# Replacements in a minibinder against a CENP-V/GFA domain-containing protein

The target was a bacterial CENP-V/GFA domain-containing protein, or possibly one domain of it: MLAATCHCKAVHIEVDAPPAAFNACQCSICRRYGALWAYYRPDEVRIAGETEFYCWGDRTLEFHRCRQCGCVTHWAPTDRTETRMAVNGRLFDPADVATVPVRGSPGPA

The starting binder was: GEAVYALSSEEVREIYGLLSEILKKRGVERSARNRLFFAYLRFVEKNGLKFNRESILKFLEALA

This is the structural model for those sequences.
């Protein structure tokens, strides 16, 4: 098991295992967050503490952040029957994820 | 992943702070302290305890 926190420690995340890779998604919102997504089934993730979220467009995804320090923590589908979510890998201790490769090169700005 | 514990964000920060300070004085590194926090949360739920200093000390005694 692997644990992550936001900066102020008000939100804690536990995952069953490190991901095979992080996705440095280059879509408009993800590049602005600078997030490194690790994908999981919801039953592989536990969260302690309160978040708030941003949701737009067709309103299929909620982008969650700590209510206090603003760290982007995870995204989750609005439809609770969906089998995929993502944790922001930047919240892990770097030593715990040192061997996890990053995919989805950002390319030229 | 859903919020699985009946704790506000302030309570999470406070309880983690108490546990972490004790563990830090015992030489436990940050990564291990974060993993032990979730072990503590499970211990409290499993034993029907409250999230406070008393249950932290009971958890730490159970680890010894």
């Amino acid at each position: 098991m692997l644990a992550a926190t936001c900066h102020c420690k008000a939100v804690h995340i536990e995952v069953d295992a490190p991901p095979a890779a992080f996705n440095a998604c280059q879509c408009s919102i993800c590049r602005r967050y600078g997030a490194l997504w690790a994908y999981y089934r919801p039953d592989e993730v536990r969260i302690a503490g309160e978040t708030e979220f941003y949701c737009w467009g067709d309103r299929t995804l909620e982008f969650h952040r700590c209510r206090q320090c603003g760290c982007v923590t995870h995204w989750a589908p609005t439809d609770r029957t969906e089998t995929r979510m993502a944790v922001n890998g930047r919240l892990f201790d770097p030593a715990d994820v040192a061997t996890v490769p990053v995919r989805g090169s950002p390319g030229p700005a | 992943g859903e919020a699985v514990y009946a704790l506000s964000s302030e309570e999470v920060r406070e309880i983690y702070g108490l546990l972490s300070e004790i563990l830090k004085k015992r030489g436990v590194e940050r990564s291990a302290r974060n993993r032990l926090f979730f072990a503590y949360l499970r211990f409290v739920e499993k034993n029907g305890l409250k999230f406070n200093r008393e249950s932290i000390l009971k958890f730490l005694e159970a680890l010894a």

Every structure and every effect on binding here came from a computational prediction, and none was measured.

1. With S to L at position 9 and Y to A at position 16, the binder's predicted affinity fell sharply. Its S9 had hydrogen-bonded to the backbone of target E50, and its Y16 had rested against target K9 and H12. The variant could not be placed reliably, and either loss may have mattered. The starting binder remained the working design.

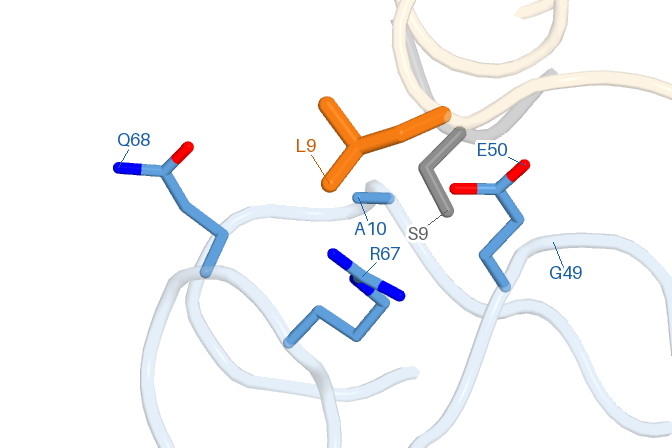
S to L at position 9, with the old side chain gray, the new one orange, and target residues including G49, E50 and Q68 blue. These views use one predicted model apiece and draw its polar contacts as dashes; the discussion ignores those that don't recur across predictions.

2. E to P at position 2 and S to N at position 20 yielded a binder predicted to be tighter. Binder E2 had only grazed target V45 and I47, whereas proline settled against both and M85, plausibly a better match for that nonpolar patch. Position 20 made no lasting contact either way. Binder Y5 and S9 also gained backbone hydrogen bonds to target I47 and E50, respectively. This became the working design.

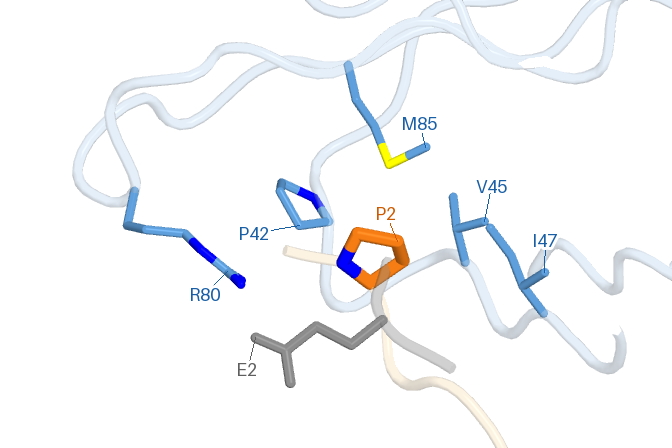
E to P at position 2, with target V45, I47 and M85.

3. The variant with L to H at position 7 was predicted to bind worse. Both side chains at this loop position merely brushed target G49 and E50. Nearby, binder S9 rearranged its hydrogen bonding to target E50 and binder V12 lost target A48, so the cost may have been indirect.

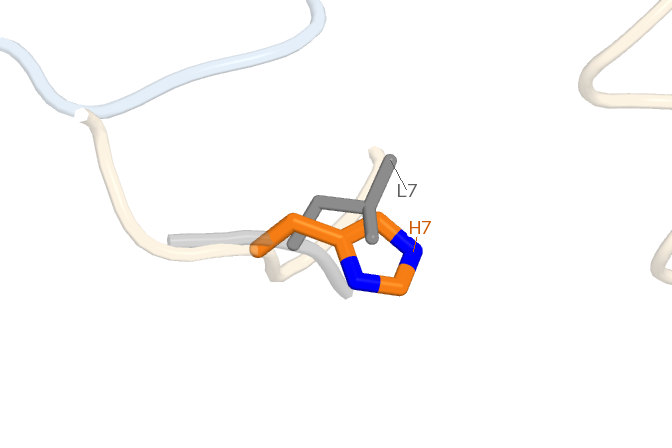
L to H at position 7, with no target residue near enough to draw.

4. With L to T at position 7 and N to Q at position 34, computed affinity dropped steeply. Position 7 stayed at the fringe, while Q34, in the binder's second helix, leaned on target T5, which asparagine had hardly reached. The contacts did not explain the drop.

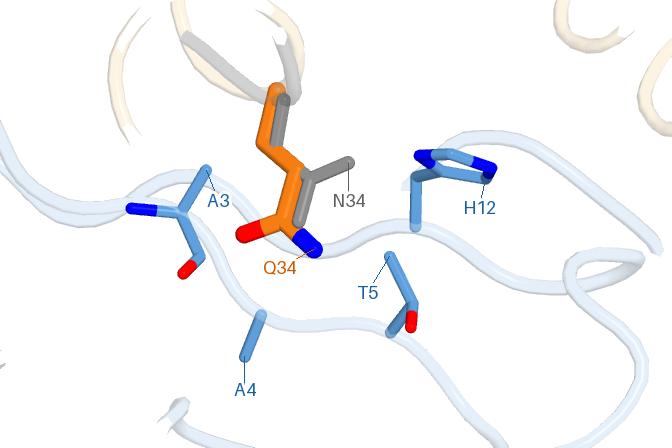
N to Q at position 34, with target A3, T5 and H12.

5. S to D at position 31 gave a looser binder in the prediction. This second-helix serine had hydrogen-bonded to target D96. Aspartate instead put one negative charge beside another, probably trading an attraction for a repulsion.

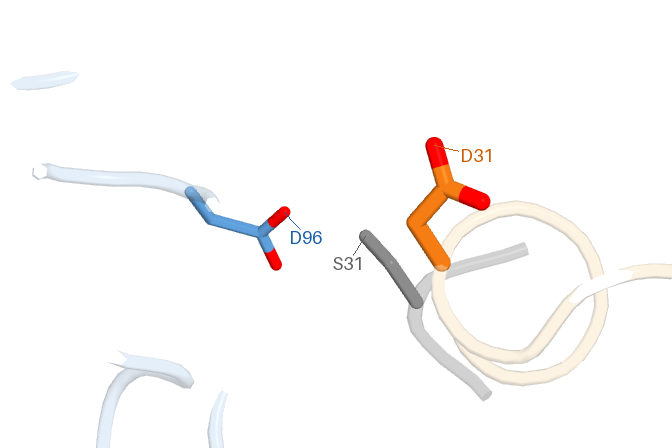
S to D at position 31, with target D96.

6. The design with N to F at position 34 and R to L at position 42 was expected to bind far worse. Binder F34 lay against target A3, T5 and H12, which asparagine had only skimmed. However, binder R42 had formed a salt bridge with target E14, and leucine found no steady partner. That loss may have outweighed the new packing, though the two replacements were not separated.

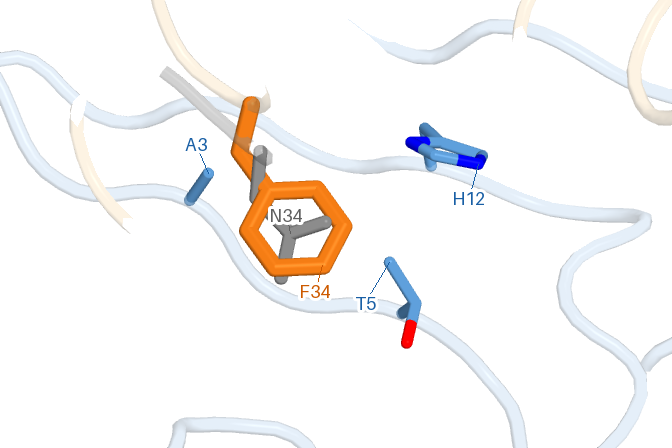
N to F at position 34, with target A3, T5 and H12.

7. With S to D at position 9 and R to F at position 30, modelled affinity fell a long way, and no dependable bound arrangement emerged. Binder S9 had hydrogen-bonded to target E50, and binder R30 had formed a salt bridge with target D93. Adding an acid and removing a base plausibly suited neither acidic partner.

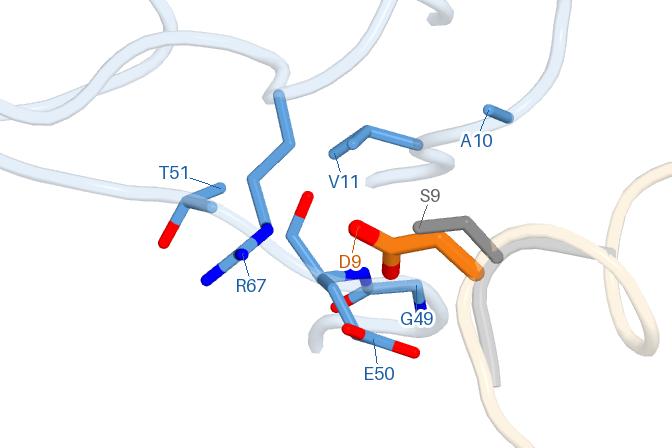
S to D at position 9, laid onto the earlier design's pose, with target G49, E50 and T51.

8. S to P at position 9 produced a binder predicted to be weaker. Proline still touched target E50, but the serine's hydrogen bonds to it were gone. Proline has neither a hydroxyl nor a backbone NH to donate, which suggested that packing alone was not enough at this end of the first helix.

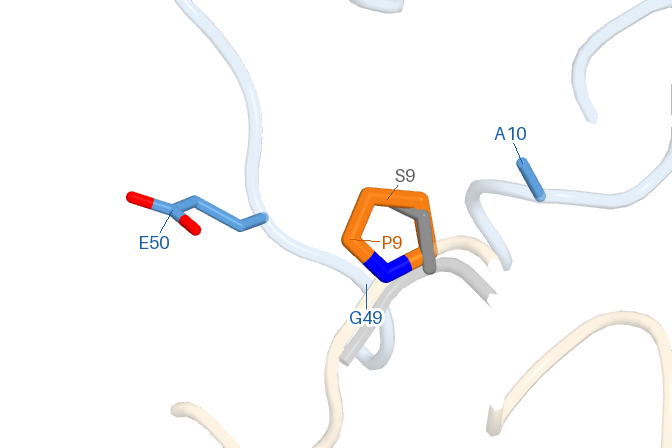
S to P at position 9, with target A10, G49 and E50.

9. The variant carrying G to A at position 1 and S to F at position 8 was computed to bind much worse. Both original loop residues had made only glancing contact, binder G1 with target P42 and R80, and binder S8 with target E50. The variant's placement was too uncertain to reveal a cause.

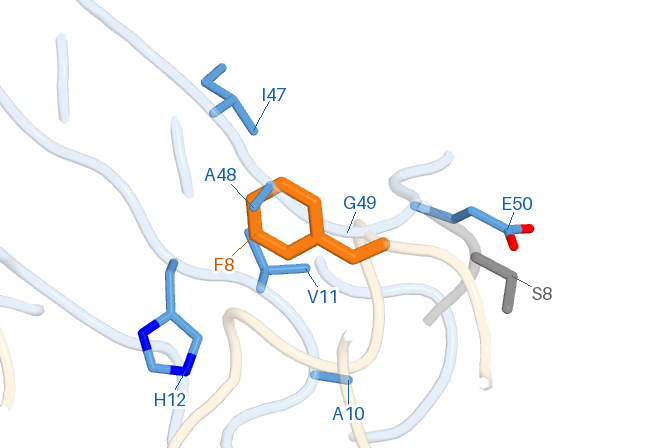
S to F at position 8, laid onto the earlier design's pose, with target A48, G49 and E50.

10. With L to Y at position 7 and R to Y at position 42, predicted affinity declined. Binder Y7 stayed as peripheral as leucine, while Y42 made no stable contact in place of the salt bridge to target E14. A new bridge from binder R35 to target D96 apparently did not compensate.

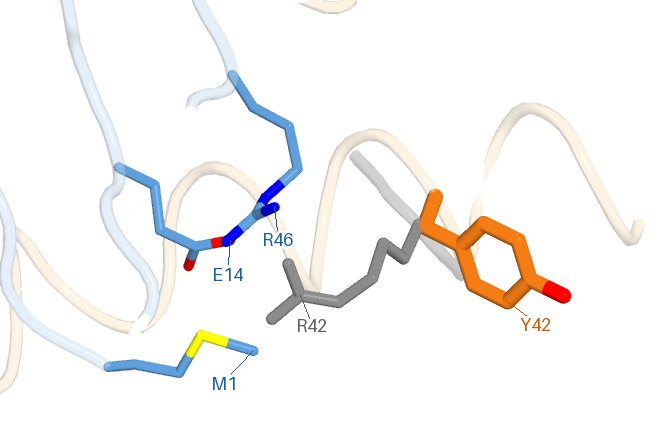
R to Y at position 42, with target M1, E14 and R46.

11. V to N at position 12 yielded a far looser binder, by prediction. The valine, in the first helix, had nestled against target A10, A48 and G49, and with asparagine no trustworthy complex emerged. Those small residues probably needed a nonpolar partner, having little to offer a buried amide.

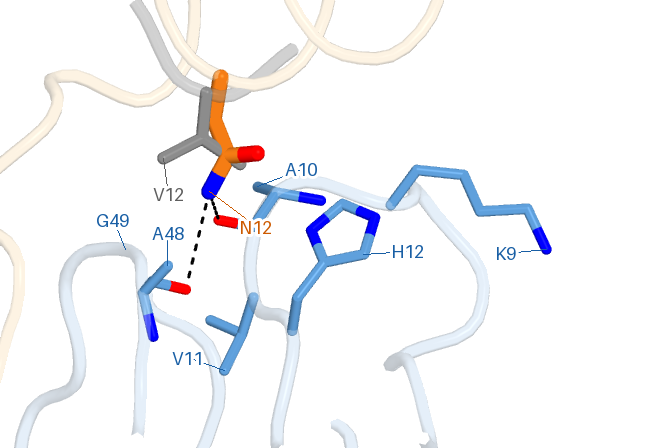
V to N at position 12, with target A10, A48 and G49.

12. The design with Y to K at position 5 and F to L at position 37 was predicted to bind far more weakly. Binder Y5 had lain against target R46 and A48 and shared a backbone hydrogen bond with I47. Lysine kept none of this, and binder P2 lost its nonpolar patch too. Binder L37 still met target H12 as phenylalanine had, so release of the N-terminal loop seemed the likelier cause.

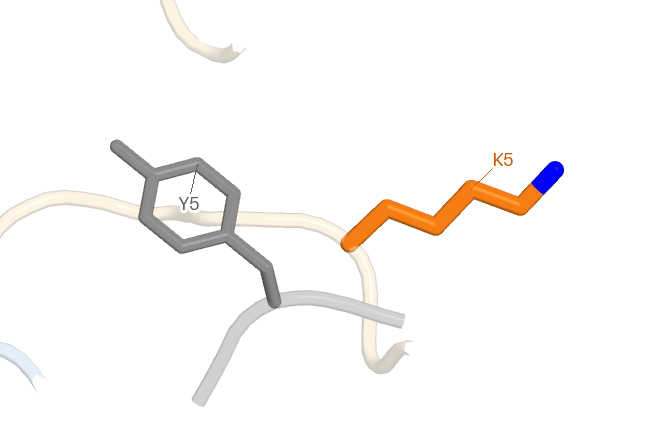
Y to K at position 5, with the old binder laid onto the new pose and no target residue near enough to draw.

13. With P to E at position 2 and S to E at position 31, expected affinity fell heavily. Binder E2 gave up the proline's packing and scarcely reached target I47. The backbone pairing also slipped, as binder A3 lost target V45 and I47 while binder V4 took up I47. Binder E31 exchanged the hydrogen bond to target D96 for a probably repulsive position against target D93.

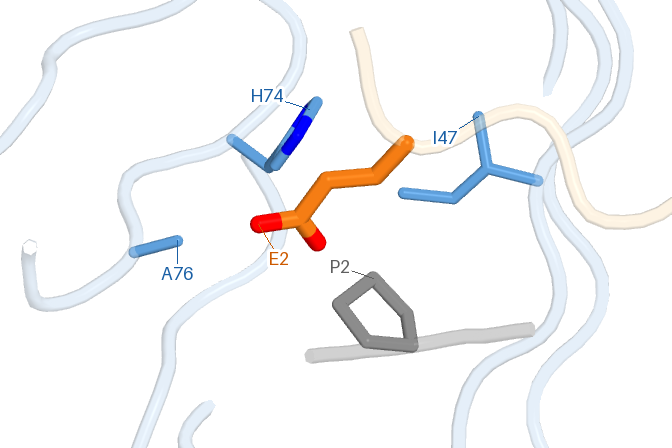
P to E at position 2, with the old binder laid onto the new pose, beside target I47, H74 and A76.

14. R to Q at position 13 and E to R at position 14 gave a tighter binder in the prediction. Like the arginine before it, binder Q13 touched target A10, but its amide added hydrogen bonds to target Q68 and the backbone of target C8. Position 14 had no steady contact before or after, while binder R35 gained a salt bridge to target D96. The new bonds offered a plausible explanation, though neither replacement was tried alone. Both entered the working design.

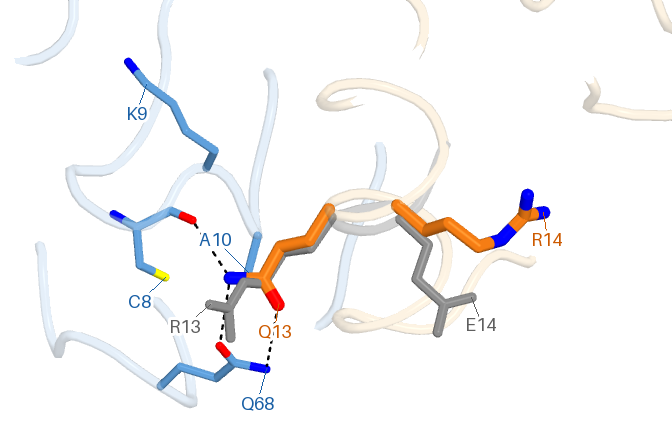
R to Q at position 13 and E to R at position 14, with target C8, K9, A10 and Q68.

15. The variant with A to P at position 39 was predicted to bind better. Alanine, in the second helix, had made no lasting contact, and proline only brushed target E14. Binder Y5 regained contact with target R46, lost in the previous design. Proline may have adjusted the helix, but its own contacts did not explain the gain. It was carried into the working design.

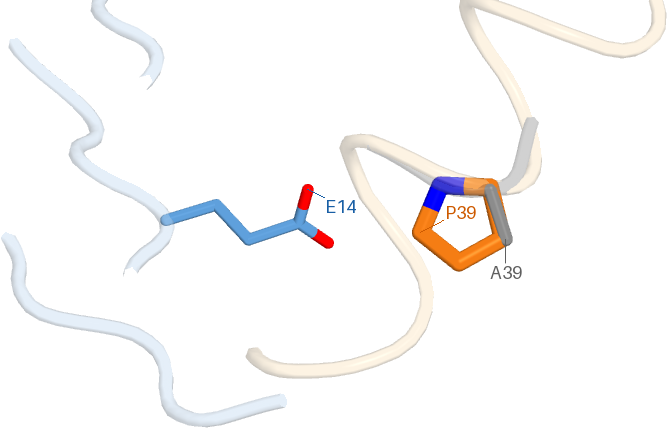
A to P at position 39, with target E14.

16. With Q to Y at position 13, computed affinity went down. Tyrosine only skimmed target C8 and K9, losing the glutamine's hydrogen bonds to target C8 and Q68 and its contact with A10. The bulky ring probably could not fit where the amide had.

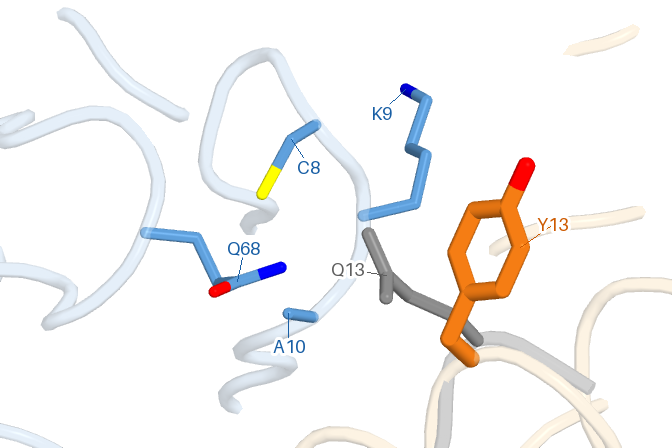
Q to Y at position 13, with target C8, K9, A10 and Q68.

17. R to T at position 30 and R to L at position 42 yielded a binder modelled as looser. Binder T30 hardly reached target D93, and L42 had no steady partner. The arginines' salt bridges to target D93 and E14 were both gone, which apparently outweighed any relief from removing a positive charge near target R46.

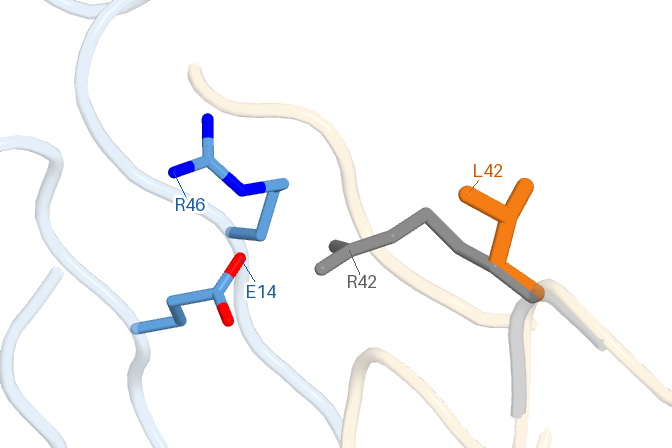
R to L at position 42, with target E14 and R46.

The best overall was design 15, predicted to bind far better than the start, with a confidently modelled interface. It carried E to P at position 2, R to Q at position 13, E to R at position 14, S to N at position 20 and A to P at position 39.

Its sequence was: GPAVYALSSEEVQRIYGLLNEILKKRGVERSARNRLFFPYLRFVEKNGLKFNRESILKFLEALA

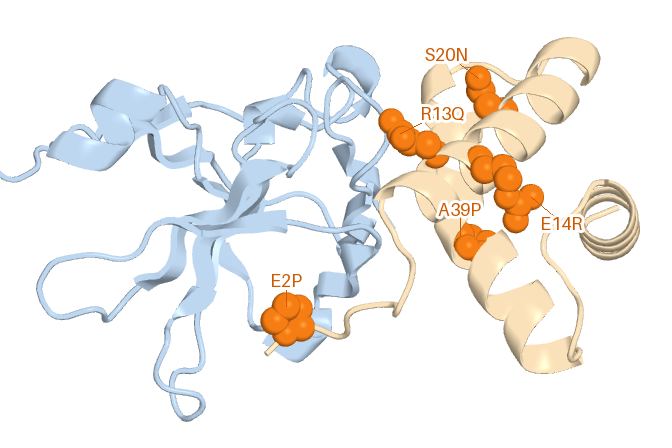
The whole final complex, with the target pale blue, the binder pale orange, and side chains that differ from the start as orange spheres.

Taken together, the predictions favored an N-terminal loop with a nonpolar proline at position 2 against target V45, I47 and M85, and with binder A3 and Y5 bonded to the target's backbone. In the first helix, they favored a small hydrogen-bond donor at position 9 for target E50, a compact nonpolar side chain at 12 for target A10 and A48, and an amide at 13 for target C8 and Q68.

The binder's aromatic Y16, F37 and F38 gathered around target H12, though none was tested alone. In the second helix, the favored design had arginines at 30, 35 and 42 facing target D93, D96 and E14, respectively, along with proline at 39.

The predictions disfavored an acid at binder position 31, proline at 9, asparagine at 12 and tyrosine at 13, as well as every design that removed binder R30 or R42. Even histidine at the peripheral position 7 lowered predicted affinity, so light contact did not make a position free to change.